Mutating a nanobody against LSm4

The starting design is a nanobody of 119 residues, modelled against strands and a loop of the U6 snRNA-associated Sm-like protein LSm4 from Basidiomycota.

Target: MTVLTLIEERGRAQLVELKNGETFNGHLVACDNFMNLTIKEVYQTSADGERFWKLPEAYIRGNNIKYIRVAEQ

Starting design: QVKLQESGGGLVQPGESLTLSCAVSVRDFSAYRMGWYRQAPGKQREMVASITLFGVTYYLDSVKGRFTVSRDNTKNTVKLQMNSLKPEDTAIYYCNAKLLEDGEQVAYWGQGTQVTVSS

Computed backbone of the complex, before any changes:
Amino acid sequence: MTVLTLIEERGRAQLVELKNGETFNGHLVACDNFMNLTIKEVYQTSADGERFWKLPEAYIRGNNIKYIRVAEQ
Amino acid sequence: QVKLQESGGGLVQPGESLTLSCAVSVRDFSAYRMGWYRQAPGKQREMVASITLFGVTYYLDSVKGRFTVSRDNTKNTVKLQMNSLKPEDTAIYYCNAKLLEDGEQVAYWGQGTQVTVSS
Repeated sequence: MTVLTLIEERGRAQLVELKNGETFNGHLVACDNFMNLTIKEVYQTSADGERFWKLPEAYIRGNNIKYIRVAEQ
Repeated sequence: QVKLQESGGGLVQPGESLTLSCAVSVRDFSAYRMGWYRQAPGKQREMVASITLFGVTYYLDSVKGRFTVSRDNTKNTVKLQMNSLKPEDTAIYYCNAKLLEDGEQVAYWGQGTQVTVSS
């Protein structure tokens, strides 16, 4: 169910927070049945919010995800 | 050339509120991560609040629930709403702007504004 919702959000900006508190902001490219995500044009932010990095692409394992939020509707 | 100007500091009593504002002179404000840091005499500078270019906020534990950071990308401003102020919040507050240039984090700082909470 949530996988189908995420497939419809491809290309839109997403905020992904991991269980360790790091966040990833980027555009969802792919999502599999285990909620493993491929996101592009990614800004990664440390858990304390003080450091950040730009990545061309990130693969995020679904079991590390705390929540996902679409940045804009 | 990046220029940051803080305002809104002052002397208040415990329990009162203040709003700090930071005016930012840059070409593409929406690309910057903004933040507020503070430094009390004899202490290390510490992050109080920050807000990413996507609107995600971070707070120092001791101010969480009392302080709110916000940004207005149309006015190139960042604000810090400080409620329920305590004497421990007395410090110089600095506006901070960060972005990535060639993969490297670059930071710019304002001159600071004094907040004093009387005991």

Numbering is sequential along each chain, with no antibody scheme. The binder's CDR2 loop lies across target Leu15, Thr23, Asn25, Tyr43 and Thr45. Its CDR1 and CDR3 meet at target Phe52, while framework Tyr37 and Met47 contact target Glu50. All structures and outcomes here are computed predictions, not measurements. Each trial mutates the template, the best design so far, which changes only when beaten. Mutated residues always belong to the binder, and the partners they touch to the target.

Tyr58 in CDR2 hydrogen-bonds to target Thr23 and rests on Thr45 and Gly49. Is phenylalanine in its place expected to increase affinity?

Result: No change is expected. The ring loses the bond, keeps its packing and adds Asp48, so the hydroxyl seems dispensable.

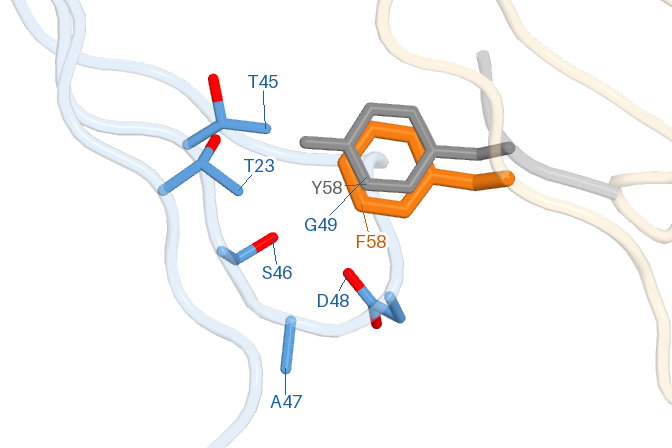
Phenylalanine (orange) in place of Tyr58 (gray), with target Thr23 and Thr45 to Gly49 (blue). Here and below, any dashes link polar atoms that lie close in one sampled model; some don't hold up in repeat predictions, and the text doesn't count them.

Arg33 in CDR1 bonds to target Thr45 and lies against Phe52, while Leu53 in CDR2 touches Tyr43. How do alanine in place of Arg33 and phenylalanine in place of Leu53 compare with the template?

Result: They probably match it. Alanine retains only Phe52, while the new ring touches both Tyr43 and Phe52, perhaps compensating.

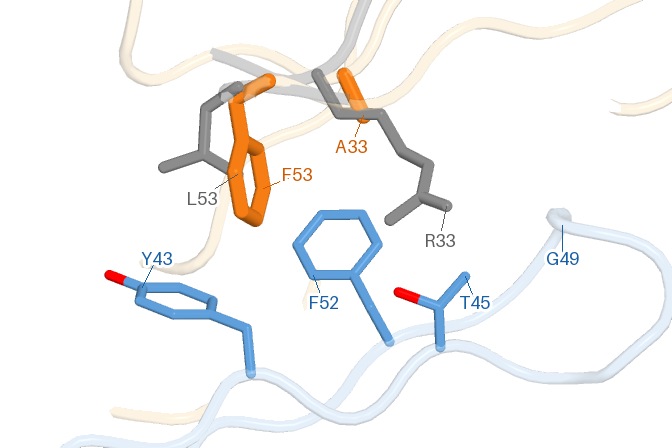
Alanine at 33 and phenylalanine at 53, with target Tyr43, Thr45 and Phe52.

Phe54 in CDR2 rests on target Asn25 and Tyr43. Will the target be held less tightly with leucine in its place?

Result: No, about equally tightly, the prediction says. Leucine only grazes Asn25, and the contacts leave this tolerance unexplained.

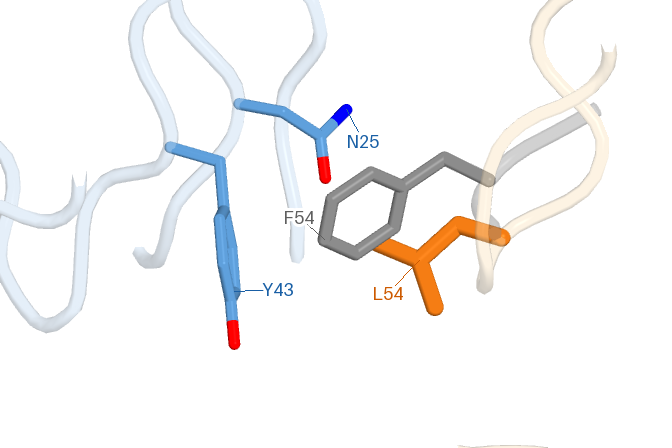
Leucine at 54, with target Asn25 and Tyr43.

Arg33 and Tyr58 both touch target Thr45. Are asparagine in place of Arg33 and threonine in place of Tyr58 a gain, a loss or neutral?

Result: Neutral, as modelled. Asn33 touches Phe52 and Thr58 touches Asp48. Binder Lys98 loses its bond to the Glu50 backbone, while Tyr37 gains packing on Glu50. Neither original side chain seems essential here.

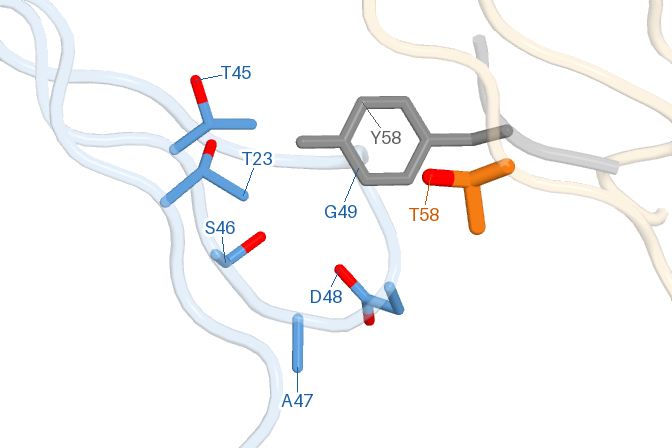
Threonine at 58, with target Thr23 and Thr45 to Gly49.

Thr52 in CDR2 has no lasting contact with the target. Would binding be better or worse with asparagine in its place?

Result: Better, by prediction, and Asn52 enters the template. It only brushes Asn25 and Thr45, but binder Lys98 gains a salt bridge to Glu50 and Tyr37 packs there, while Arg33 loses its Thr45 bond. The benefit may be indirect.

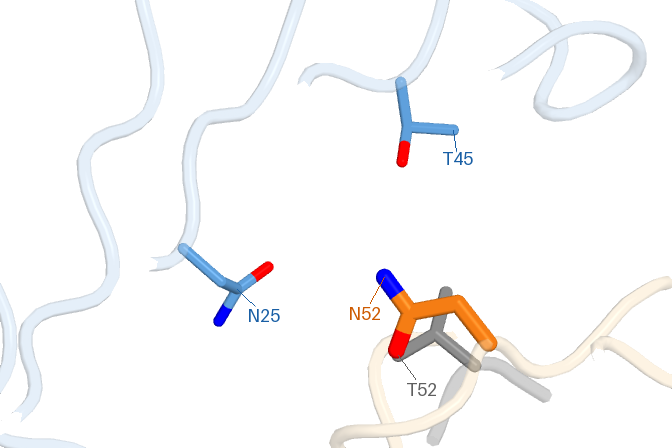
Asparagine at 52, with target Asn25 and Thr45.

Leu99 in CDR3 just grazes target Phe52. Would tyrosine in its place be an upgrade?

Result: No, more of a wash in the model. Binder Leu53 picks up Phe52, but the tyrosine finds no stable partner, so its bulk apparently goes unused.

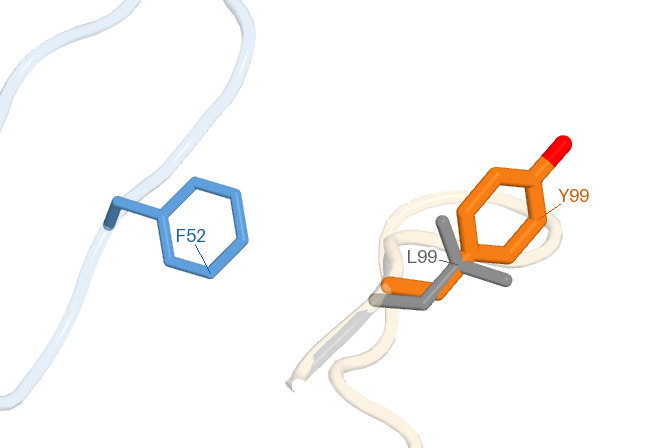
Tyrosine at 99, with target Phe52.

Lys98 in CDR3 holds target Glu50 by a salt bridge and a backbone hydrogen bond, and leans on Phe52. Is arginine in its place expected to raise affinity?

Result: No, a decrease is expected, and the complex cannot be modelled reliably. The charge is preserved, so the bulkier tip may be the problem.

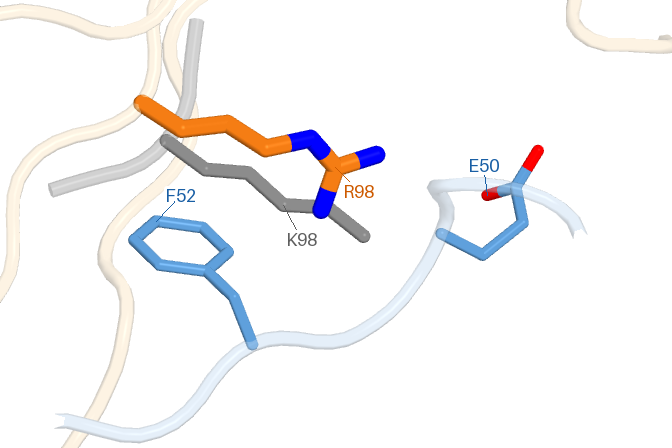
Arginine at 98, with target Glu50 and Phe52.

How does asparagine in place of that same Lys98 compare with the template?

Result: It probably performs similarly. Asparagine keeps only Phe52, while binder Gln105 takes up a bond to the Glu50 backbone. Positive charge at 98 appears optional.

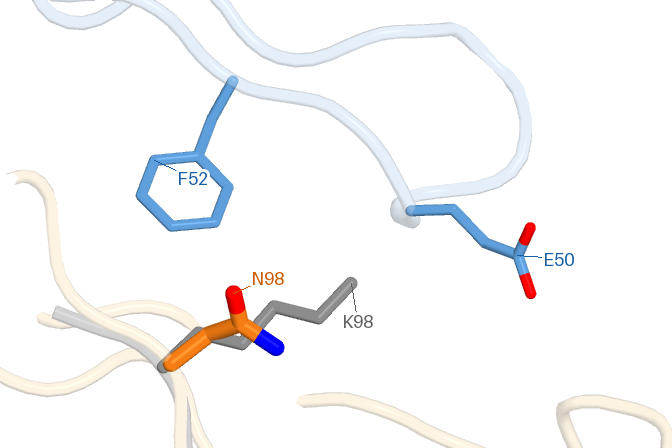
Asparagine at 98, with target Glu50 and Phe52.

Tyr58 now bonds to target Thr23 and covers Thr45, Asp48 and Gly49, while Leu99 skims Phe52. Will binding loosen with phenylalanine in place of Tyr58 and valine in place of Leu99?

Result: No, it is predicted to tighten, and both join the template. Phe58 gives up the bond and adds Ala47, while Val99 stays peripheral. Binder Asn52 now bonds to Thr45, Arg33 forms a salt bridge with Glu50, and Leu53 reaches Phe52. Phenylalanine alone was neutral on the starting design, and neither mutation can be credited separately.

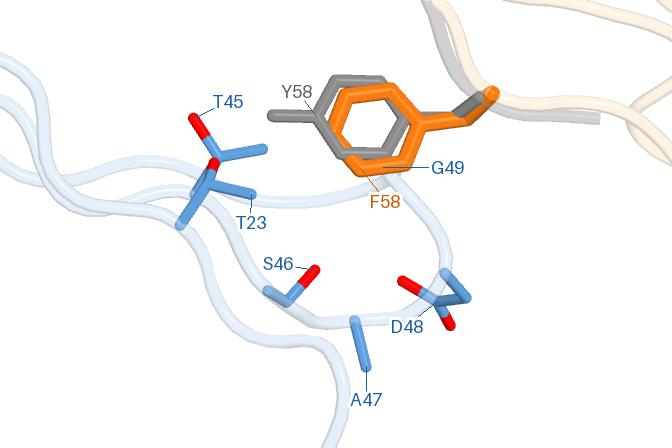
Phenylalanine at 58, with target Thr23 and Thr45 to Gly49.

Phe58 covers target Thr45 and Ala47 to Gly49. Is serine in its place a gain, a loss or neutral?

Result: A large predicted loss, with no trustworthy binding arrangement. This template may depend on the ring's broad cover, although the starting design tolerated threonine here alongside Asn33.

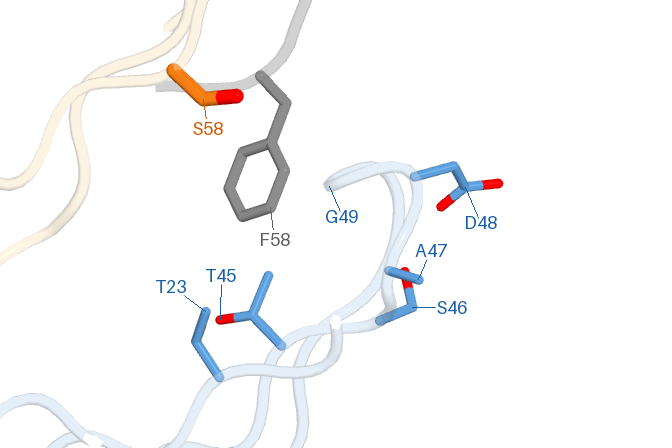
Serine at 58, with target Thr23 and Thr45 to Gly49.

Phe54 still lies on target Asn25 and Tyr43. Would isoleucine in its place bind better or worse?

Result: Far worse, by prediction, and the binder cannot be placed with confidence. Since leucine was tolerated earlier, branching near the backbone or the changed template may be responsible.

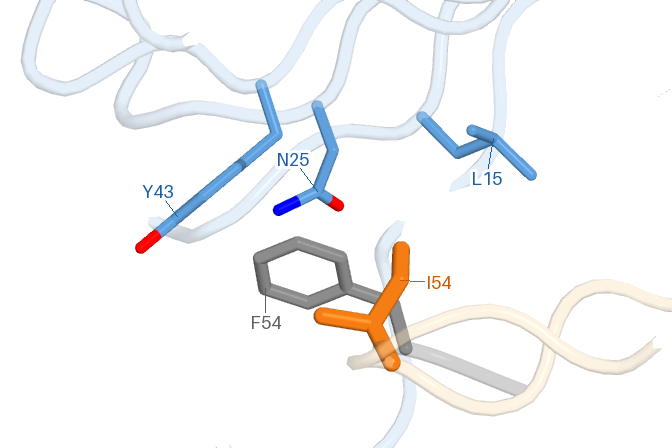
Isoleucine at 54, with target Leu15, Asn25 and Tyr43.

Ser50 in CDR2 bonds to the backbone of target Gly49. Would histidine in place of Ser50, with leucine in place of Phe54 over Asn25 and Tyr43, be an upgrade?

Result: No, a large predicted downgrade, with no dependable model. A rigid histidine might crowd the target loop, but leucine is untested alone on this template and could share the blame.

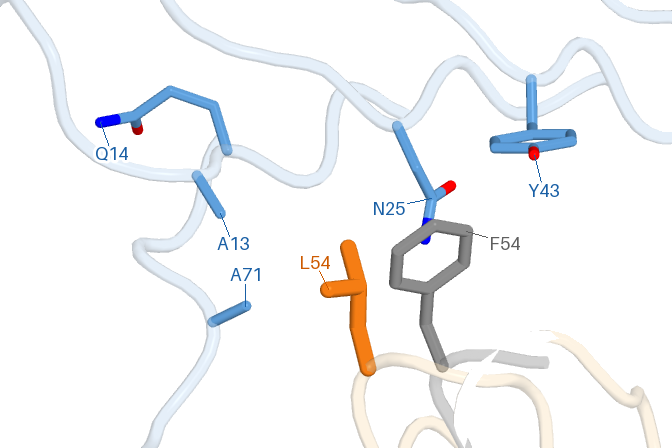
Leucine at 54, with target residues including Asn25 and Tyr43.

Arg33 now pairs with target Glu50, bonds to the Gly49 backbone and touches Phe52. Is methionine in its place expected to increase affinity?

Result: Yes, a large increase is expected, and Met33 enters the template. It lies along Glu50, Arg51 and Phe52. Binder Lys98 trades its polar links to Glu50 for packing, and Gln105 bonds to that residue's backbone. A flexible, nonpolar chain may fit this stretch better than a charge that is costly to bury.

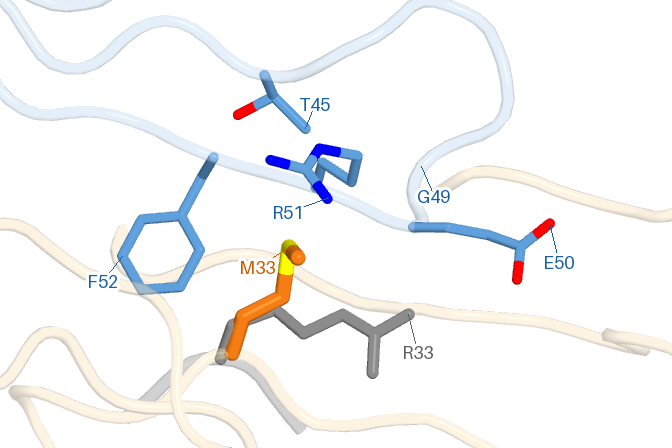
Methionine at 33, with target Thr45 and Gly49 to Phe52.

Gln105 in CDR3 bonds to the backbone of target Glu50 and Phe52 and touches the latter's ring. How does isoleucine in its place compare?

Result: It probably matches the template. Isoleucine packs against Arg51 and Phe52, while binder Lys98 switches from packing on Glu50 to bonding with its backbone, plausibly offsetting the lost bonds.

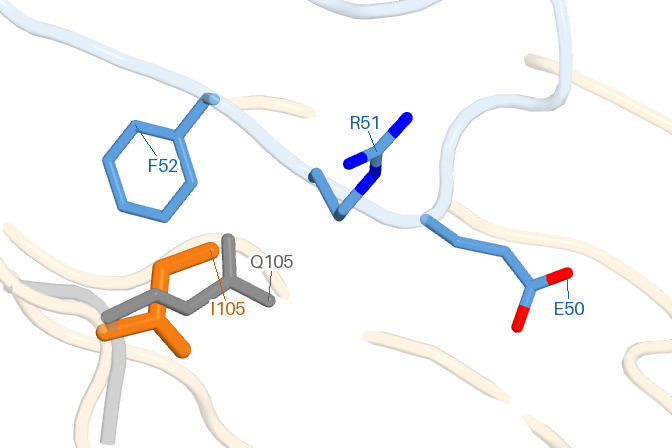
Isoleucine at 105, with target Glu50, Arg51 and Phe52.

With Met33 present, will binding loosen with isoleucine in place of Phe54, still on target Asn25 and Tyr43?

Result: Yes, looser binding is predicted. Isoleucine touches Leu15 and Asn25 but leaves Tyr43. Binder Leu100 gains Tyr43 and Met33 gains Gly49, yet isoleucine again seems the wrong shape.

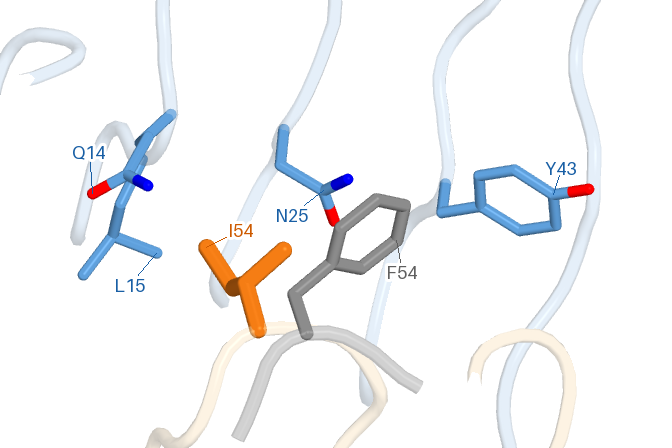
Isoleucine at 54, with target Leu15, Asn25 and Tyr43.

Ser50 bonds to the target Gly49 backbone, and Val99 grazes Phe52. Are methionine in place of Ser50 and isoleucine in place of Val99 a gain, a loss or neutral?

Result: Neutral, as computed. Met50 packs on Gly49, Ile99 remains marginal, and binder Met33 loses Glu50. Packing can apparently substitute for the serine's bond.

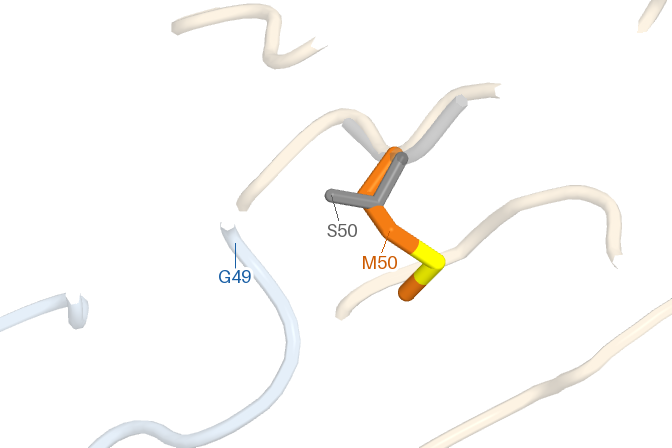
Methionine at 50, with target Gly49.

Val56 in CDR2 touches target Leu15, and Phe58 spans Thr23, Thr45, Asp48 and Gly49. Would isoleucine in place of Val56 and glutamine in place of Phe58 bind better or worse?

Result: Worse, the prediction says. Ile56 keeps Leu15, but Gln58 abandons both threonines, although binder Met33 and Ser50 gain packing on Gly49. The missing ring is the likelier cause, though the pair is not separated.

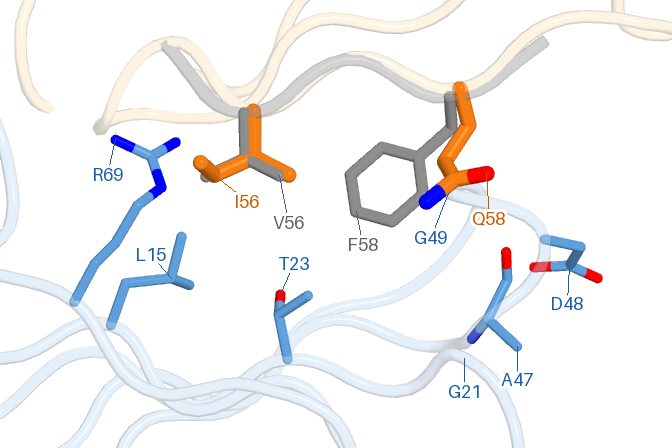
Glutamine at 58 and isoleucine at 56, with target residues including Leu15, Thr23, Asp48 and Gly49.

The best design carries Met33, Asn52, Phe58 and Val99. It is predicted to bind far better than the start, with a confidently modelled interface.

Final design: QVKLQESGGGLVQPGESLTLSCAVSVRDFSAYMMGWYRQAPGKQREMVASINLFGVTFYLDSVKGRFTVSRDNTKNTVKLQMNSLKPEDTAIYYCNAKVLEDGEQVAYWGQGTQVTVSS

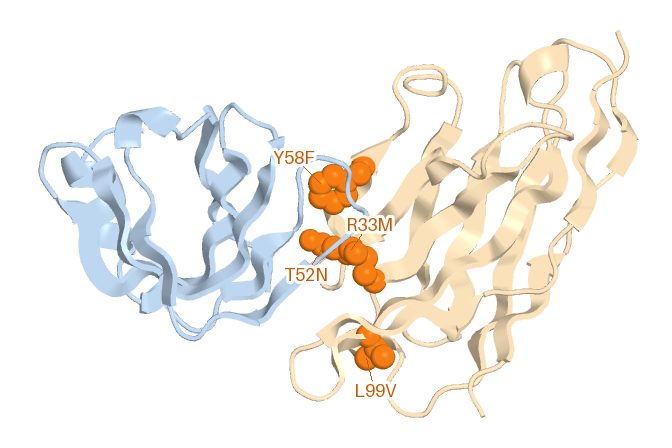
The final complex, target pale blue and binder pale orange, with changed side chains as orange spheres.

The predictions favor a binder that covers the target from Asp48 to Phe52 with close packing and a few hydrogen bonds, with no salt bridge required. On the binder, they favor methionine at 33 along target Glu50 to Phe52, asparagine at 52 bonding to Thr45, and phenylalanine at both 54, over Asn25 and Tyr43, and 58, over Thr23, Thr45 and the loop. Binder Tyr37, Met47 and Leu100 also supply contacts but were never varied, and positions 99 and 105 accept some variation. The predictions argue against isoleucine at 54, arginine at 98, histidine at 50 combined with leucine at 54, and, in the improved templates, a polar replacement for the ring at 58.